Target: DUF1902 domain-containing protein, from bacteria.

Target sequence: MSVIFEATIKVDNTNSWFIELKDTVDGRVELCEDLDVFEVKMLELSQDYGGNVDEVKWLKDDNVSPIIIDEIRIKMAQTKAKIEEERGESLTPKDSL

Starting nanobody, numbered sequentially: EVQVVESGGGLVQPGGSLRLSCAASGFPSDVGSLTIGWYRQAPGNQHERVAIIFSLGRIKYPDSVKGRFTISRDNAKNTGYLQMNSLKSEDTAVYYCATIAKNAEKVKYLYWGQGTQVTVSS

Folding the sequences together gives this model.
């Protein structure tokens, strides 16, 4: 049995993007207004499958502009170190190697 | 290959502390910071999220553990930690580390560890 989630990038009537997360095994659908919600929903849907998902398939609606796709790509690539630099805060204790 | 391994579980008295570790390895260099979530499951219950640190650094706790549990991560080692203080019998459960690794284009890995037992008993 293959557990496949589909993540479809969409825009609403205000031209704000969101992600439609579909569990293709049972048809559950979650609407995710940002990447944090998307990550939580993926983890929580996967619980029904022992925490394992074989594939997250990325799709987009035809009306999603390349600018929106690039914004999402950039957010997906960002790191904690970059956030700490921008905010001037440490989000973890000094490691003790 | 990608591995996610929890450690640090055990038997502890009420009021005690434990520190769980979640060691993730085998990710390619093109992924950013890991999202790390800690979940727990007691017999007969559903999984409960007790902490999450997102790839961008936002942290969330449910009210049941807020002020007692602290999540952190070391991005250089791809390791997450859960410091659990003021432990209660209700915290007895198997604790699982769940990780998401992604690059600029897509989620590449969604992995859960096999769990570590935490028992809070007199």
């Amino acid at each position: 049995m293959s557990v496949i989630f589909e993540a479809t990038i969409k825009v609403d009537n205000t031209n704000s993007w969101f992600i439609e997360l579909k569990d293709t095994v049972d048809g559950r659908v979650e609407l995710c207004e940002d990447l944090d919600v998307f990550e939580v929903k993926m983890l929580e849907l996967s619980q029904d499958y022992g925490g394992n998902v074989d594939e997250v398939k990325w799709l987009k609606d035809d009306n999603v502009s390349p600018i929106i796709i690039d914004e999402i790509r950039i957010k997906m690539a960002q790191t904690k170190a970059k956030i700490e630099e921008e905010r001037g805060e440490s989000l973890t204790p000094k490691d003790s190697l | 290959e990608v591995q996610v391994v929890e450690s640090g579980g055990g038997l502890v008295q009420p009021g005690g502390s434990l520190r769980l570790s979640c060691a993730a390895s085998g990710f390619p260099s093109d992924v950013g910071s890991l999202t790390i979530g800690w979940y727990r499951q007691a017999p007969g219950n559903q999984h409960e999220r007790v902490a999450i640190i997102f790839s961008l650094g936002r942290i969330k706790y449910p009210d049941s553990v807020k002020g007692r549990f602290t999540i952190s991560r070391d991005n250089a080692k791809n390791t997450g930690y859960l410091q659990m203080n003021s432990l209660k019998s209700e915290d007895t459960a198997v604790y699982y580390c769940a990780t998401i690794a992604k690059n600029a284009e897509k989620v590449k890995y969604l992995y859960w560890g096999q769990g570590t037992q935490v028992t809070v008993s007199s």

Every structure and binding outcome here is computed rather than measured.

## Round 1

Q: Binder R58 forms a salt bridge with target D36, while neighbouring I59 makes no steady contact. What does R58E+I59L do?

A: The modelled interaction gets much weaker, with no reliable pose. Glutamate probably replaces attraction to D36 with repulsion, though neither swap is tested alone.

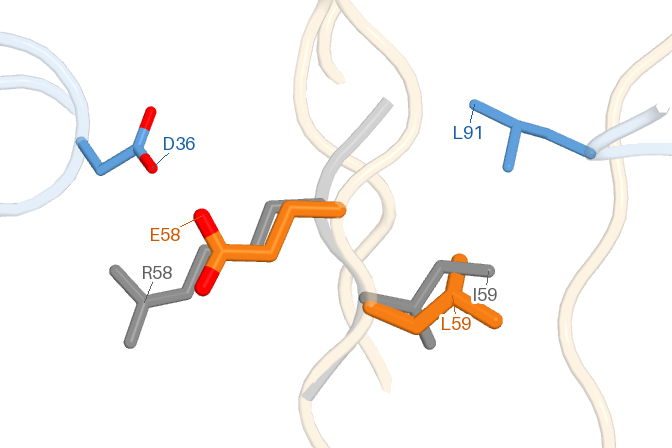
R58E+I59L overlaid on the incumbent's pose near target D36 and L91, with old side chains gray, new ones orange and target residues blue. These views use one predicted model apiece and draw its polar contacts as dashes; the text counts only contacts that most of the models share.

## Round 2

Q: In CDR2, binder F54 rests on target D36, E39 and V40, and binder L56 on Q78 and I83. How does F54N+L56I fare?

A: It underperforms badly in silico and cannot be placed confidently. Losing the aromatic ring seems a likelier cause than exchanging similar hydrophobic residues.

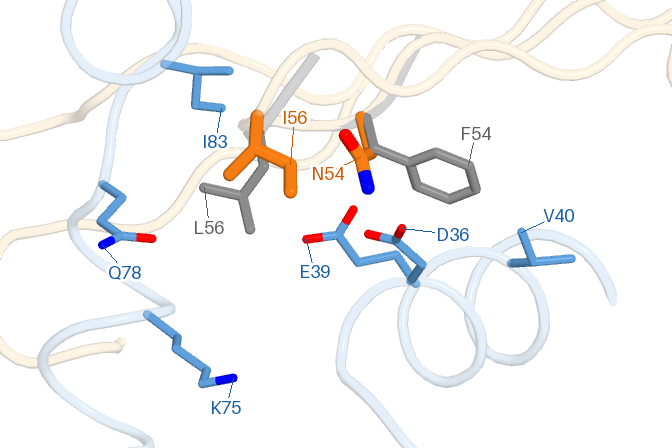
F54N+L56I overlaid on the incumbent's pose near target D36, E39, V40, Q78 and I83.

## Round 3

Q: Binder G32 grazes target T79, and binder R58 pairs with D36. What follows from G32L+R58Y?

A: The pair is predicted to be severely damaging, leaving the pose uncertain. Neutral tyrosine cannot keep the salt bridge, although leucine may share the blame.

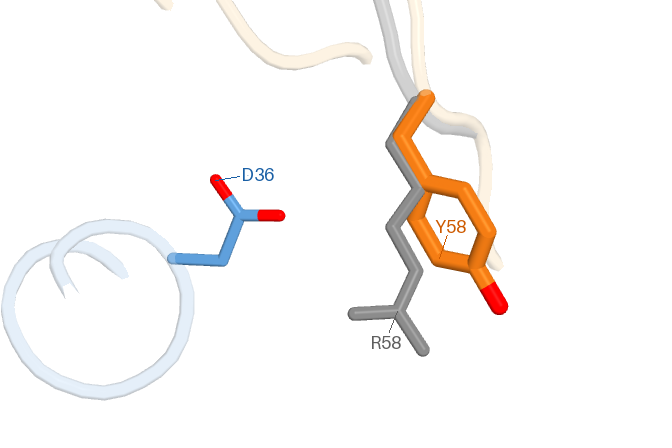
R58Y overlaid on the incumbent's pose beside target D36.

## Round 4

Q: What if G32D alone replaces that CDR1 glycine beside target T79?

A: The swap is predicted to be tolerated, without gain, so the incumbent stays. Aspartate only skims target K80, suggesting a peripheral position.

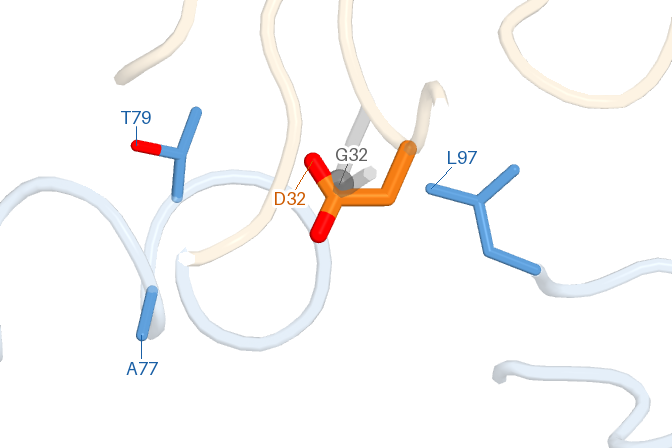
G32D with target A77, T79 and L97.

## Round 5

Q: Binder S55, in CDR2, lightly brushes target E39, Q78 and T79. What does S55H bring?

A: The modelled interaction gets far weaker, and no convincing pose emerges. A rigid imidazole ring may fit poorly beside target E39.

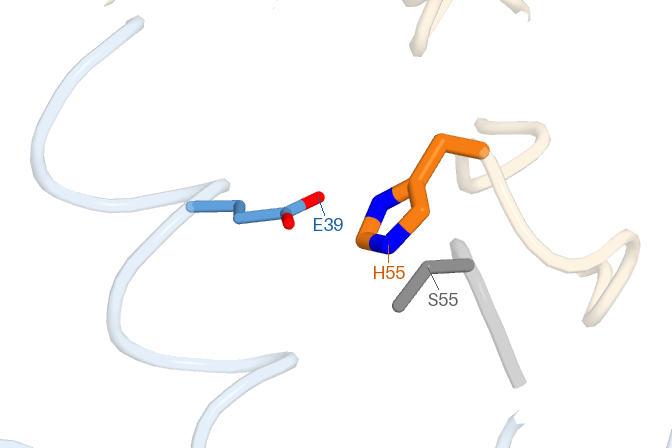
S55H beside target E39.

## Round 6

Q: Binder L56 touches target Q78 and I83, while K106 in CDR3 lies against target W58. How does L56S+K106F compare?

A: It outperforms in silico and becomes the incumbent. Phenylalanine nestles among target I9, W58, I72, R73 and M76, whereas serine makes only glancing contacts. Covering this largely hydrophobic patch plausibly drives the gain, but the swaps arrive together.

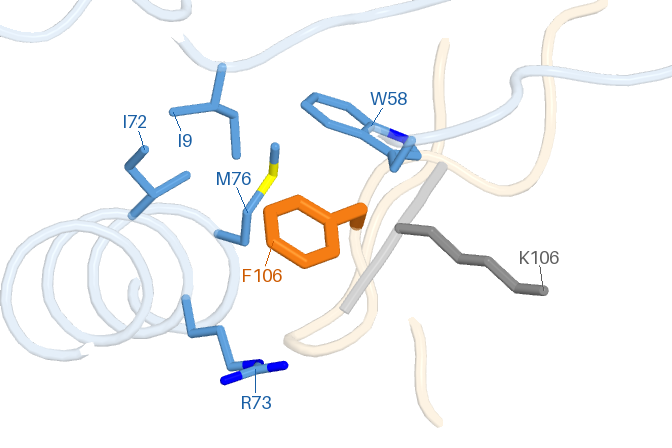
K106F among target I9, W58, I72, R73 and M76.

## Round 7

Q: Binder I100, in CDR3, sits against target E39, M42 and L43. What is the effect of I100L?

A: The modelled interaction is essentially unchanged, and the incumbent stands. Leucine loses target L43 while binder S55 gains hydrogen bonds to target E39, perhaps an even trade.

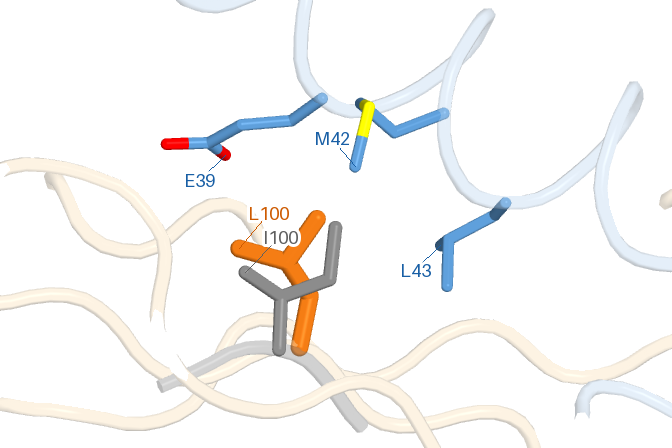
I100L with target E39, M42 and L43.

## Round 8

Q: Alongside binder I100, L110 covers target M42, L43, S46 and V53. What happens with I100N+L110E?

A: This is predicted to be highly damaging, with no dependable pose. Polar and charged groups probably suit the hydrophobic helix face around M42 and L43 poorly.

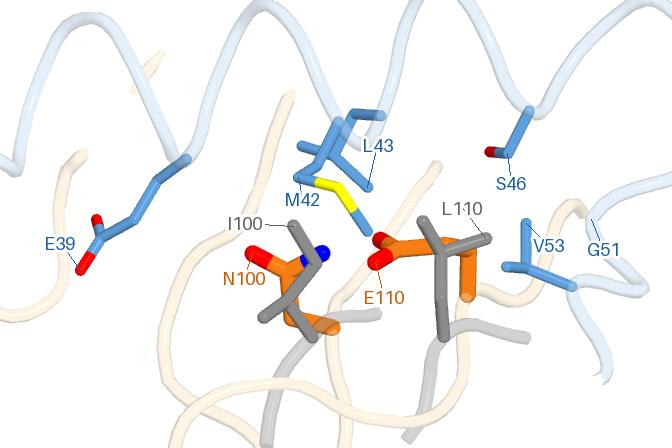
I100N+L110E with target E39, M42, L43, S46 and V53.

## Round 9

Q: Binder F106 occupies the patch around target W58, I72 and M76. How does F106R perform?

A: It underperforms in silico. Arginine keeps only a faint touch on W58, supporting the idea that this patch prefers a hydrophobic ring to a flexible, charged chain.

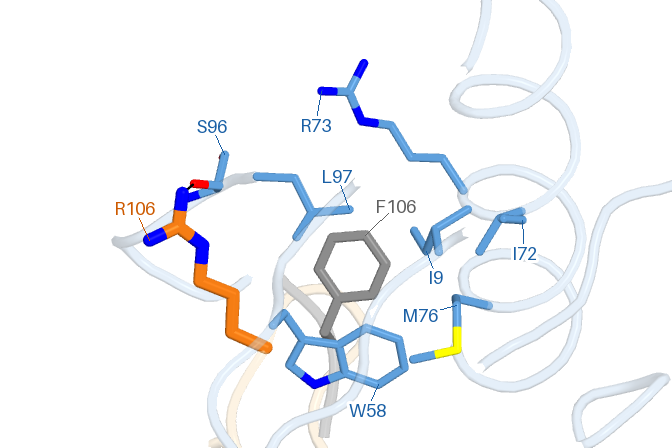
F106R with target I9, W58, I72, R73 and M76.

## Round 10

Q: With binder F106 on that patch and L110 over target M42 and L43, what does F106W+L110G do?

A: The modelled interaction gets weaker. Tryptophan still reaches target W58, I72 and M76, but glycine scarcely touches anything, the pose shifts, and binder K102 loses its salt bridge to target E39. Removing leucine's bulk may be responsible, though the larger ring could contribute.

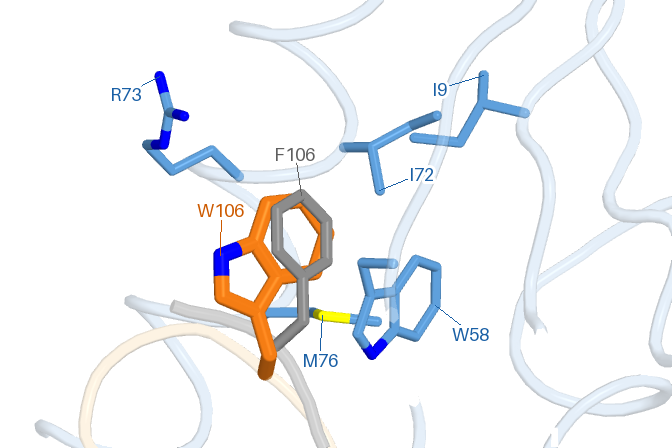
F106W with target I9, W58, I72, R73 and M76.

## Round 11

Q: Binder K108, in CDR3, has no lasting contact with the target. What comes of K108V?

A: It outperforms by a wide margin in silico and joins L56S+K106F in the incumbent. Valine settles against target F38, V56 and W58. A compact hydrophobic side chain apparently buries surface that charged lysine leaves unused.

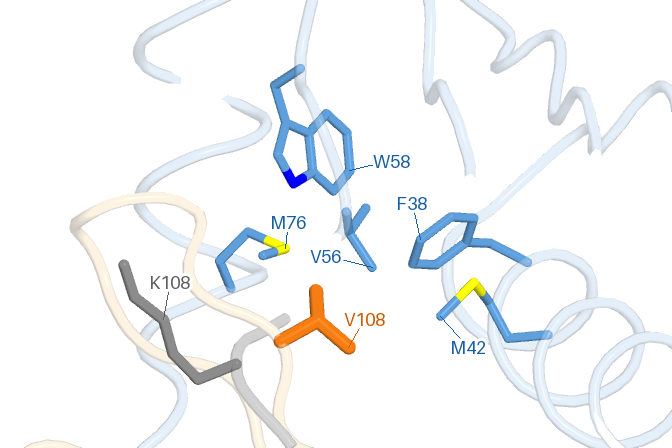
K108V with target F38, M42, V56, W58 and M76.

## Round 12

Q: Binder K102 pairs with target E39 and touches M76, while binder L110 meets M42, L43 and S46. How does K102L+L110W fare?

A: The combination is predicted to be damaging. Leucine adds target L35 and F38 but forfeits the salt bridge. Tryptophan leaves target L43 and S46, reaching V53, V56 and the G51 backbone. Its bulk may disturb the fit along the helix, though neither swap is isolated.

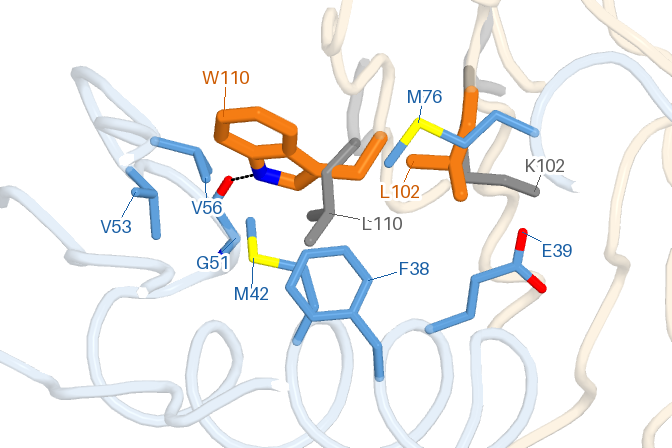
K102L+L110W with target F38, E39, M42, G51, V53 and V56.

## Round 13

Q: Binder S33, in CDR1, shares a backbone hydrogen bond with target Q78, and binder K102 bridges to E39. What about S33P+K102L?

A: The modelled interaction holds level, and the incumbent remains. Proline meets target T79 and I83, leucine meets F38, E39 and M76, and binder E105 gains a salt bridge to target R73. These may offset the lost polar bonds, which points toward L110W as the previous round's problem.

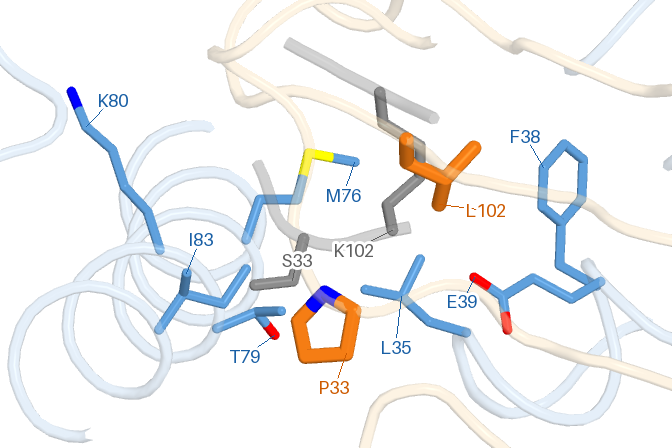
S33P+K102L with target F38, E39, M76, T79 and I83.

## Round 14

Q: Binder S55 now just grazes target Q78. What does S55M change?

A: It is predicted to be tolerated, but is not carried forward. Methionine lies along target M76, A77 and Q78, perhaps bending where histidine could not in the earlier design. The contacts do not explain why extra packing brings no gain.

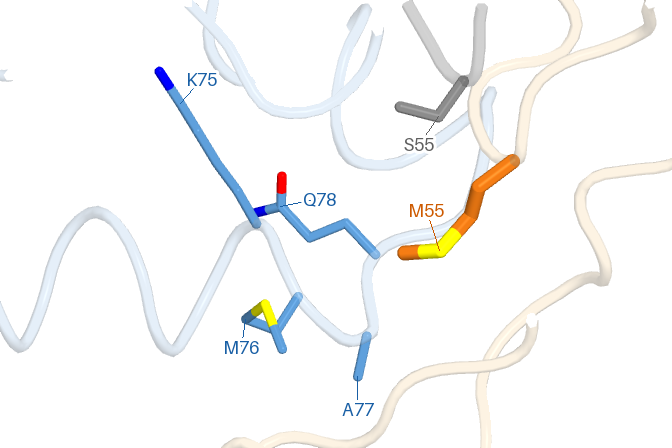
S55M with target K75, M76, A77 and Q78.

## Round 15

Q: Binder S33 and K102 still bond to target Q78 and E39, respectively. How does S33A+K102L compare?

A: It roughly ties in silico, leaving the incumbent in place. Alanine touches target I83 and leucine again reaches F38, while binder S55 and S56 hydrogen-bond to target E39 and D36. The lysine's salt bridge again appears replaceable.

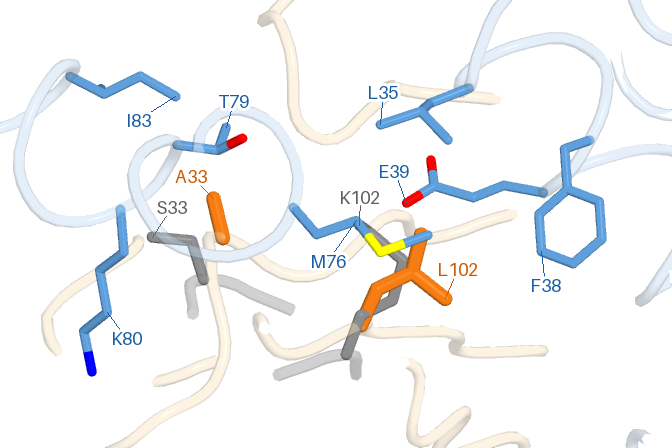
S33A+K102L with target F38, E39, M76 and I83.

## Round 16

Q: Binder T35, in CDR1, hydrogen-bonds to target E39, and binder N103 skims M76 and A77. What results from T35H+N103Y?

A: The variant underperforms heavily in silico, with no trustworthy pose. Histidine may disrupt threonine's close fit to E39, but tyrosine's role cannot be separated.

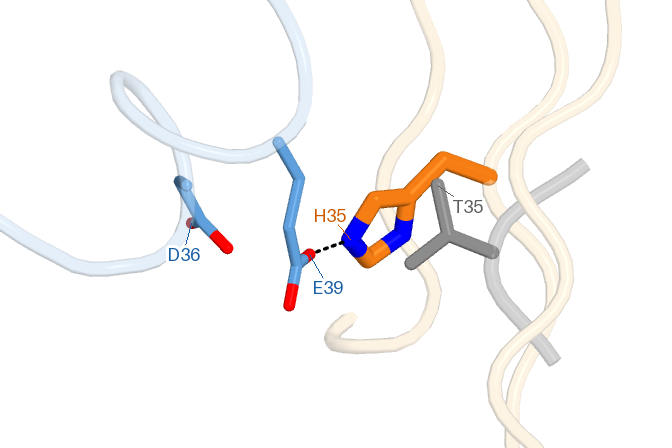
T35H beside target D36 and E39.

## What this target wants

The best design carries L56S+K106F+K108V and far outperforms the start in silico, with a confidently predicted interface.

Final sequence: EVQVVESGGGLVQPGGSLRLSCAASGFPSDVGSLTIGWYRQAPGNQHERVAIIFSSGRIKYPDSVKGRFTISRDNAKNTGYLQMNSLKSEDTAVYYCATIAKNAEFVVYLYWGQGTQVTVSS

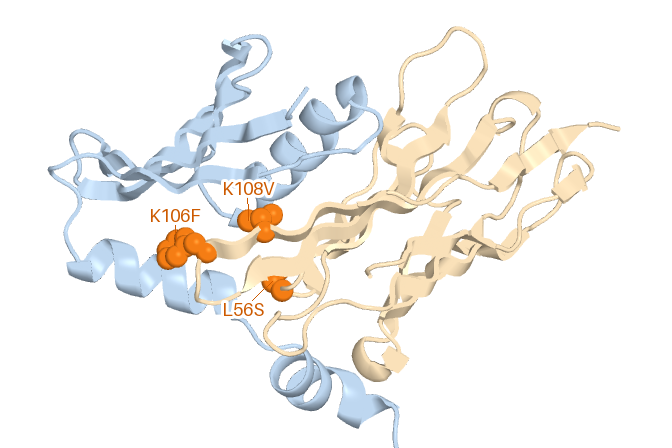
The final complex, with the target pale blue, the binder pale orange and the L56S+K106F+K108V side chains as orange spheres.

The predictions favor a CDR3 that covers the hydrophobic surface around target W58, with phenylalanine at binder position 106 and valine at 108. They also favor medium aliphatic side chains at binder positions 100 and 110, against the helix bearing target M42 and L43. Framework residues Y39, H47, R49 and W112 contact that helix too, but are untested.

Near the target's acidic D36 and E39, the predictions favor keeping the binder's small hydrogen-bonding T35, aromatic F54 and positive R58, although this evidence comes from paired swaps. Binder positions 33, 56 and 102 appear more forgiving.

In the binder, the models argue against positive charge at 106 or 108 and histidine at 55. More tentatively, they disfavor a polar residue at 100 and a charged, tiny or very bulky one at 110.